Student: The target is phosphatidylethanolamine-binding protein 1 from Ecdysozoa, identified by orthology to a human protein.

Target sequence: MIEEIFLSNHVSPDICNAPNDIVKVVYEECFVDLGKELTPTQVKNKPNVFFECDDSTYYTLVLTDPDAPSRKEPILGECKHWLVMNIPGNNVEKGETIAEYIGSGPPKGTGLHRYIFLVYKQKQKIDTTNETKASNRSRDDRLKWNVKEFSKKYDLDGPLYGNFYQAQYDDYVPILHAQLGSGPQKTN

Starting minibinder: QLAEENEDYARKVLLEILKSKKFNKNFSESQLKTLAKLFDRFGLFKKINEDDLDKEQQKLFKKLKKTAKKEKKKEKKKKKKKDDDDD

Computed backbone of the complex, before any changes:
Amino acid sequence: MIEEIFLSNHVSPDICNAPNDIVKVVYEECFVDLGKELTPTQVKNKPNVFFECDDSTYYTLVLTDPDAPSRKEPILGECKHWLVMNIPGNNVEKGETIAEYIGSGPPKGTGLHRYIFLVYKQKQKIDTTNETKASNRSRDDRLKWNVKEFSKKYDLDGPLYGNFYQAQYDDYVPILHAQLGSGPQKTN
Amino acid sequence: QLAEENEDYARKVLLEILKSKKFNKNFSESQLKTLAKLFDRFGLFKKINEDDLDKEQQKLFKKLKKTAKKEKKKEKKKKKKKDDDDD
Repeated sequence: MIEEIFLSNHVSPDICNAPNDIVKVVYEECFVDLGKELTPTQVKNKPNVFFECDDSTYYTLVLTDPDAPSRKEPILGECKHWLVMNIPGNNVEKGETIAEYIGSGPPKGTGLHRYIFLVYKQKQKIDTTNETKASNRSRDDRLKWNVKEFSKKYDLDGPLYGNFYQAQYDDYVPILHAQLGSGPQKTN
Repeated sequence: QLAEENEDYARKVLLEILKSKKFNKNFSESQLKTLAKLFDRFGLFKKINEDDLDKEQQKLFKKLKKTAKKEKKKEKKKKKKKDDDDD
């Protein structure tokens, strides 16, 4: 069932192999449900994430948007919205955050974007020294990403679990865009 | 109707988390508080017969019930202080 949904929504094989089961993603007022639409307002804050795990194993959690700036012309995709590595079991809070969570910011008039949660199993704890960190106050180091190449780089297993929502512009988006311009920027 | 479908999905997800034999360990405090709040919100503490759960599921269920009671007690203390009436 999840495989069919990932294939029919063109998440697989392009972005990732089809996962075996869902990751359960719980926002304050809503739940992620295999491609159903949520609003940027609903997903503005970091969710709680639940998945089955081996307590002695490390996991990587990804939230990626391949549809930047639009699904029709995704020339800036993928945009990484959240990346947490070295998660001990399912305790995401104790993992190492590489890209701080940002909610959905689909530009006005660009239609629905897919926001894809993926959970990979690590073979071992990963040395993340060479990974560039992404702040939730900057757009830097988030765009033109490729989760498939990332997963190969670290020999990740999976994704074991996946889920996604779609979102289009709402009145929260300008607030997020201002937040992303409020911190240090790499451009000179 | 959309709210009703969302409630049914929410209960399904929460039950799957409780009943999964692979989920039974090491939830963070944030995860436990969230689950406890949602179990209370969607009436699962009343709807679930504890005797239908295995030992690991019962352990989590009891932990969630205790967490929910603790969080409600904190909310009552905050409200009582805020509404501080001299009688």

Tutor: All structures and effects here come from computational predictions, not measurements.

Student: What happens when the binder takes Y9F, L35F and L38Q?

Tutor: Tyr9 rests against target Phe31 and Asp33 and hydrogen-bonds to the Val32 backbone. Leu35 contacts target Phe50, while Leu38 grazes Val26 and Phe31. The mutant is predicted to bind more weakly and has no reliable placement. Losing the tyrosine hydroxyl may matter, but no change is isolated.

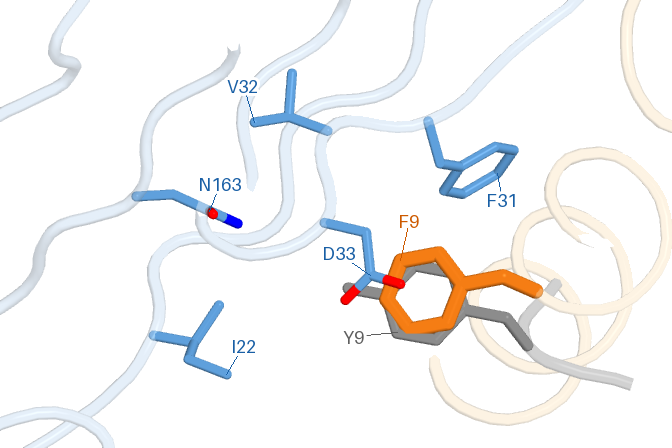
Y9F near target Phe31, Val32 and Asp33, with the old side chain gray, the new one orange and target residues blue. Each close-up shows one of several predicted models, with close polar atoms joined by dashes; a bond that most other predictions lack is treated as absent in the text.

Student: What about S30E, I48L and A68G?

Tutor: Only Ser30 steadily reaches the target, hydrogen-bonding to Asn48 and Glu93. Predicted affinity is essentially unchanged. Glu30 merely brushes target Asn48, suggesting those bonds are dispensable here.

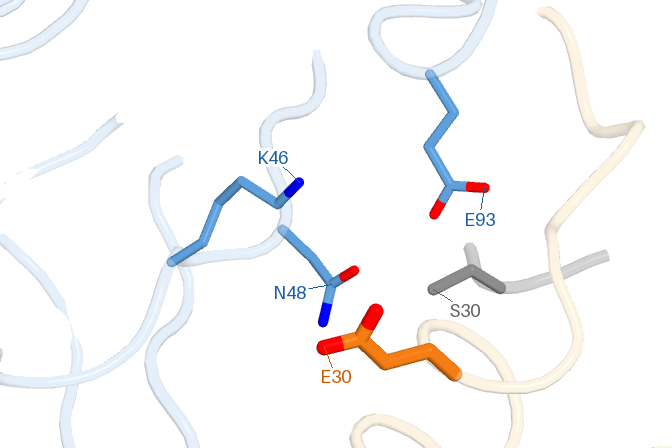
S30E near target Asn48 and Glu93.

Student: And F23I?

Tutor: Phe23, in a binder loop, lies against target Lys24, Phe50, Phe51 and Glu52. This brings a predicted gain and is carried forward. Ile23 touches only Phe51 and Glu52, but binder Lys22 gains a backbone-to-backbone hydrogen bond with target Cys53. The smaller side chain may let the loop settle closer.

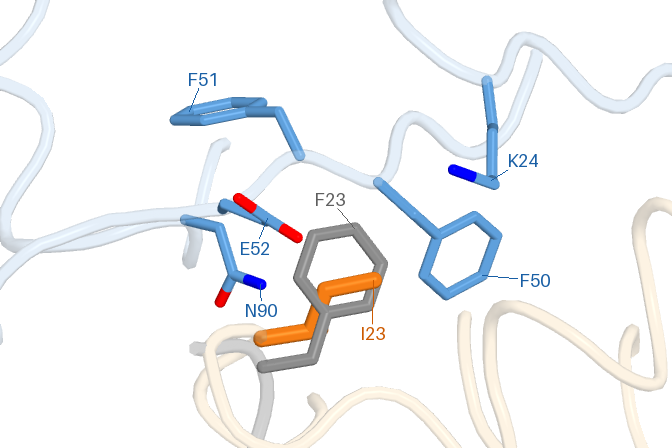
F23I near target Phe50, Phe51 and Glu52.

Student: What does A10V do?

Tutor: Ala10, in the binder's first helix, sits against target Phe31. Predicted affinity decreases sharply, and the binder's position becomes uncertain. There is probably too little room for a branched side chain.

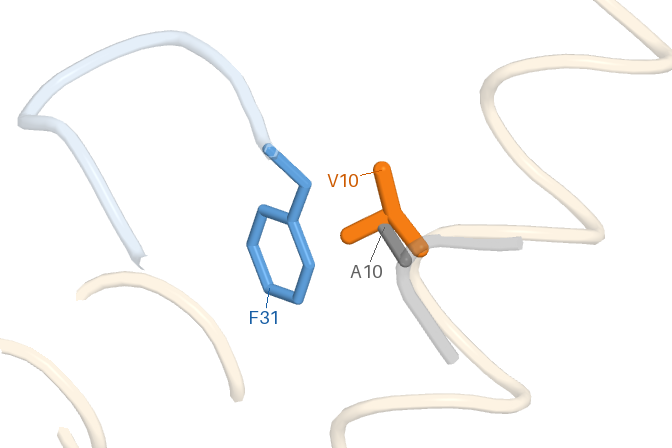
A10V beside target Phe31.

Student: How does V13D fare?

Tutor: Val13 contacts target Lys24 and Phe31. The predicted loss is large, with no dependable binding arrangement. Aspartate could in principle pair with the lysine, but burying its charge beside an aromatic ring likely costs more.

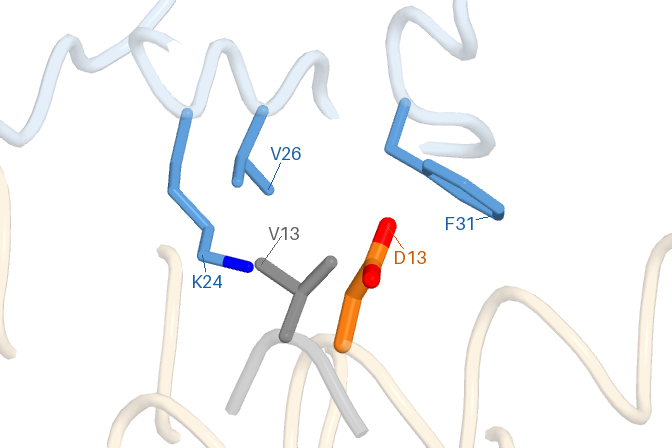
V13D near target Lys24, Val26 and Phe31.

Student: What of K22M, F27Y and Q31S?

Tutor: Besides its backbone bond, Lys22 touches target Glu52. Phe27 leans on target Phe50, as does Gln31, which also hydrogen-bonds to Asn48 and the Val49 backbone. This mutant is predicted to bind more weakly. Met22 spreads over target Lys24 and Phe50 through Glu52, trading the Cys53 bond for one to Asn90. Tyr27 loses steady contact, and Ser31 only bonds to Asn48. Methionine's extra packing apparently cannot cover those losses.

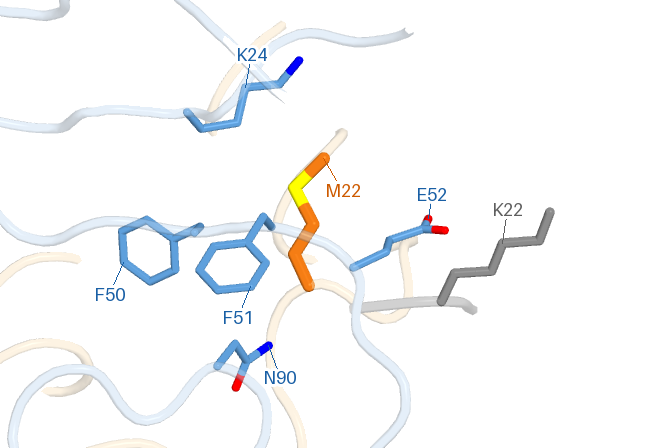
K22M near target Phe50, Phe51 and Glu52, with the old binder overlaid on the new pose.

Student: What comes of L2Y?

Tutor: Leu2 has no consistent target contact. Predicted affinity increases, making this the best design so far. Tyr2 has no consistent contact in this mutant either, so the contacts leave the gain unexplained.

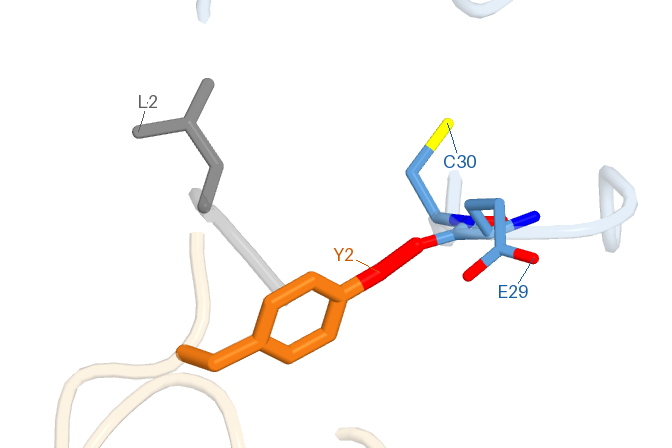
L2Y near target Glu29 and Cys30, with the old binder overlaid on the new pose.

Student: And D83G?

Tutor: Asp83, in the binder's third helix, is away from the target. Predicted binding stays about level, so the aspartate remains. Glycine makes no contact either.

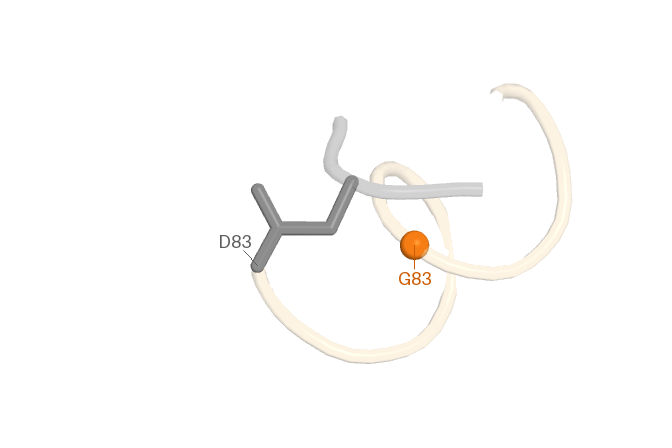
D83G, with the old binder overlaid on the new pose and no target residue close enough to draw.

Student: How about Y2M, N24Q and L35H?

Tutor: Tyr2 lacks a steady partner, Asn24 touches and hydrogen-bonds to target Asp55, and Leu35 meets target Phe50. A large predicted loss follows, without a trustworthy placement. Polar histidine may suit Phe50 poorly, though the other changes could contribute.

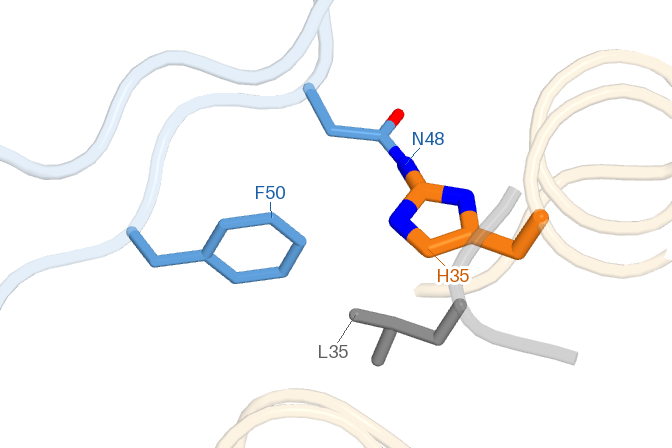
L35H near target Asn48 and Phe50.

Student: What do Q1M, V13W and F27W give?

Tutor: Gln1 is free of the target, Val13 meets its Lys24 and Phe31, and Phe27 its Phe50. The mutant is predicted to bind far more weakly. Both tryptophans keep those partners, and Trp13 adds target Val26. However, the bonds to the target's Val32 and Cys53 backbones disappear, as does binder Glu16's packing against target Lys24. The bulky rings may push their neighbors out of position.

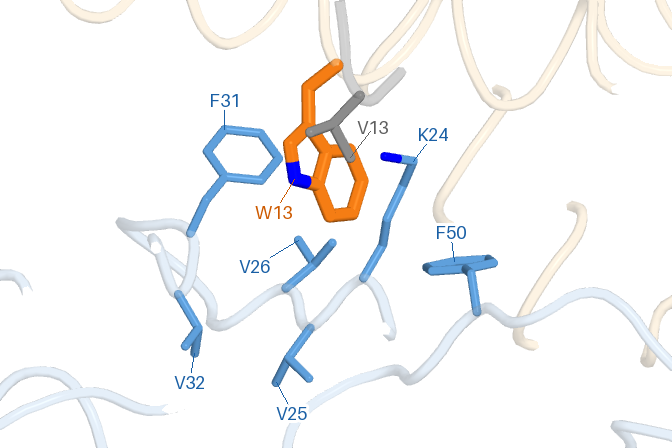
V13W near target Lys24, Val26 and Phe31.

Student: What about N24Y, S28H and R41N?

Tutor: Asn24 bonds to target Asp55, Ser28 touches target Glu93, and Arg41 forms a salt bridge with target Glu29. Predicted affinity decreases steeply. His28 adds a hydrogen bond to target Asn91, but Tyr24 and Asn41 lose contact, and bonds from binder residues 22, 30 and 31 vanish. One new bond probably cannot replace so much.

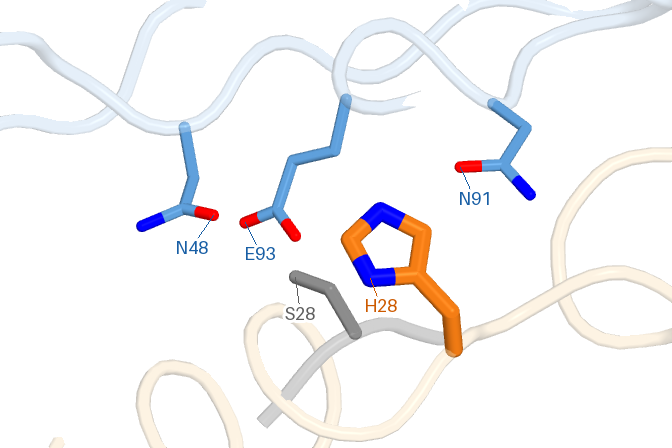
S28H near target Asn91 and Glu93.

Student: And N24T alone?

Tutor: Asn24 both touches and hydrogen-bonds to target Asp55. The result is a predicted loss. Thr24 preserves both interactions, while binder Phe42 loses contact with target Phe31. Branching might shift the loop, but the local contacts offer no explanation.

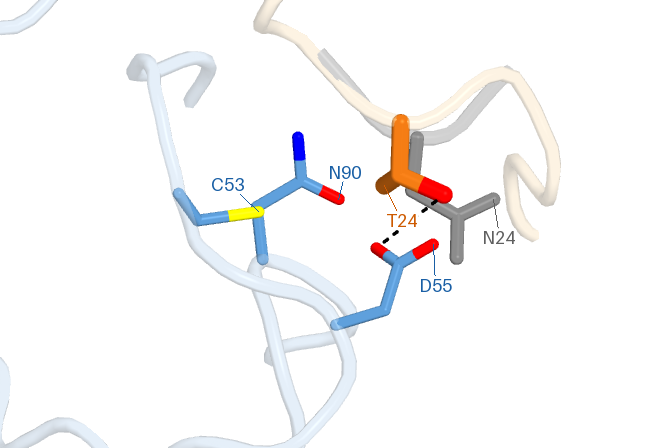
N24T near target Cys53, Asp55 and Asn90.

Student: What does L14N do?

Tutor: Leu14 helps cover target Phe31. Predicted binding is much weaker, and no convincing complex emerges. Asparagine is shorter, polar and less comfortable in a helix, so it likely disrupts the hydrophobic cover.

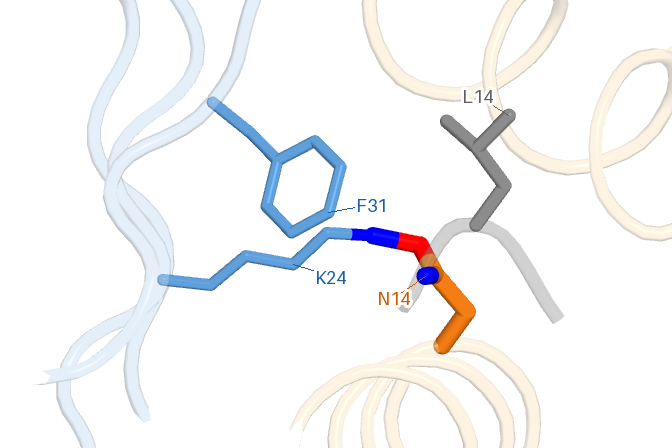
L14N near target Lys24 and Phe31.

Student: How do E16R, K22R and S30D fare?

Tutor: Glu16 forms a salt bridge with target Lys24, Lys22 contacts target Glu52 and Cys53, and Ser30 bonds to target Asn48. The changes give a large predicted loss. Arg16 bridges to target Asp21, and Arg22 to Glu52 and Asp54. Yet Arg16 now lies near the target's positive Lys24, and Asp30 near its negative Glu93. Repulsion plausibly outweighs the new pairs.

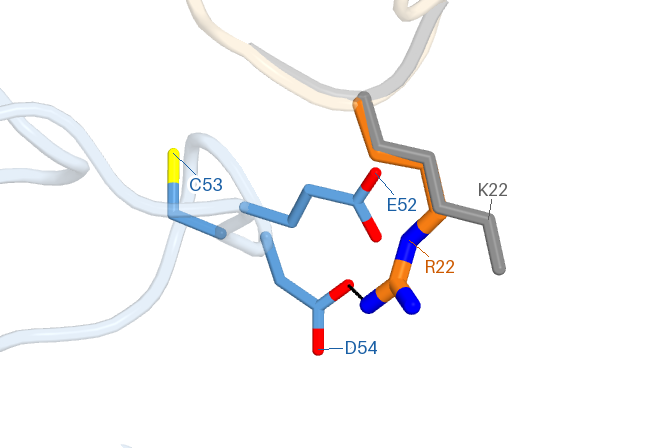
K22R near target Glu52, Cys53 and Asp54.

Student: What about L38Q, T67V and D87N?

Tutor: Leu38, in the binder's second helix, now rests on target Phe31, while Thr67 and Asp87 make no steady contact. This mutant is predicted to bind more tightly, and all three changes are kept. Gln38 touches target Val26 and Phe31 and hydrogen-bonds to the Glu28 backbone, while binder Thr34 gains packing against target Val26 and Asn48. Glutamine may suit this partly polar edge, though it cannot be credited alone and was also in the first mutant, with its predicted loss.

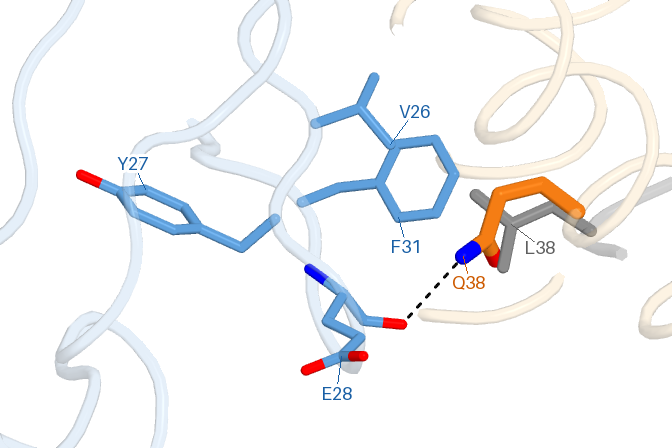
L38Q near target Val26, Glu28 and Phe31.

Student: What happens with Y9V, S30Q and Q31R?

Tutor: Tyr9 contacts target Phe31 through Asp33, Ser30 bonds to target Asn48, and Gln31 engages target Asn48 through Phe50. Against the best design so far, predicted affinity decreases greatly. Val9 retains only Asp33, and Gln30 scarcely reaches Asn48. Arg31 keeps Val49 and Phe50 but exchanges Asn48 for Asn90 and Glu93. Loosening the hold on both target Phe31 and Asn48 is a likely cause.

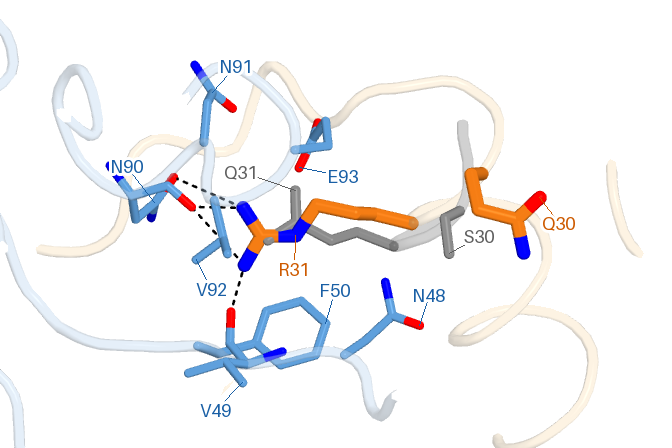
Q31R and S30Q near target Asn48, Val49, Phe50 and Glu93.

Student: And Q38N?

Tutor: Gln38 touches target Val26 and Phe31 and bonds to the Glu28 backbone. Predicted affinity hardly moves, and glutamine stays. The shorter Asn38 keeps only Phe31, suggesting that the hydrogen bond is not essential.

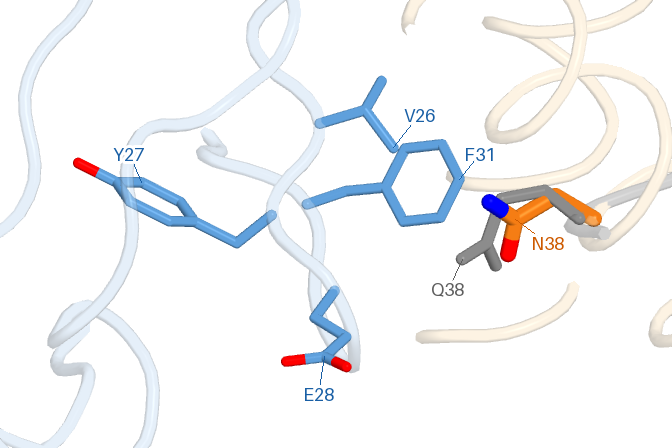
Q38N near target Val26, Glu28 and Phe31.

Student: Which design is best overall?

Tutor: It carries L2Y, F23I, L38Q, T67V and D87N, and is predicted to bind far more tightly than the start, with a confidently modelled interface. Here Tyr2 does hydrogen-bond to the backbone of target Phe31.

Its sequence is: QYAEENEDYARKVLLEILKSKKINKNFSESQLKTLAKQFDRFGLFKKINEDDLDKEQQKLFKKLKKVAKKEKKKEKKKKKKKDDDDN

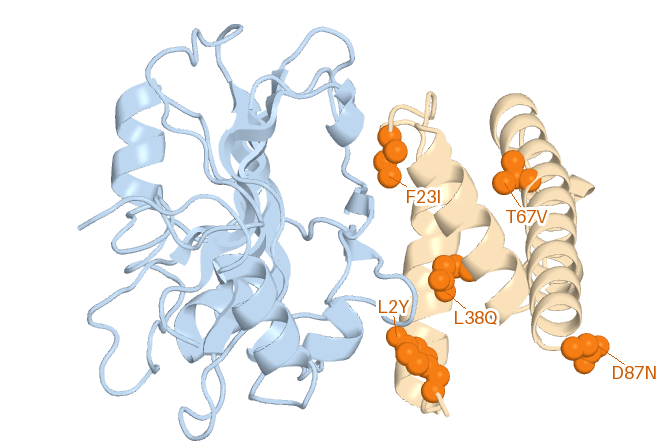
The final complex, with the target pale blue, the binder pale orange and side chains differing from the start as orange spheres.

Student: So what does this target want from a binder?

Tutor: The predictions favor close hydrophobic cover over target Phe31 and Phe50. Around the first, the binder does best with a small Ala10 and nonpolar Val13 and Leu14. Ile17, Phe27 and Leu35 cover the second. In the binder's loop, isoleucine beats phenylalanine at 23 and asparagine beats threonine at 24, while either glutamine or asparagine serves at 38. Tyrosine is preferred to leucine at 2, for unclear reasons.

The predictions also favor keeping binder Tyr9 and Gln31 for hydrogen bonds to the target backbone, and Glu16 opposite target Lys24, although these were changed only in combinations. They argue against extra bulk at 10, charge at 13, a polar amide at 14 and, less certainly, oversized rings at 13 and 27 or like charges facing each other.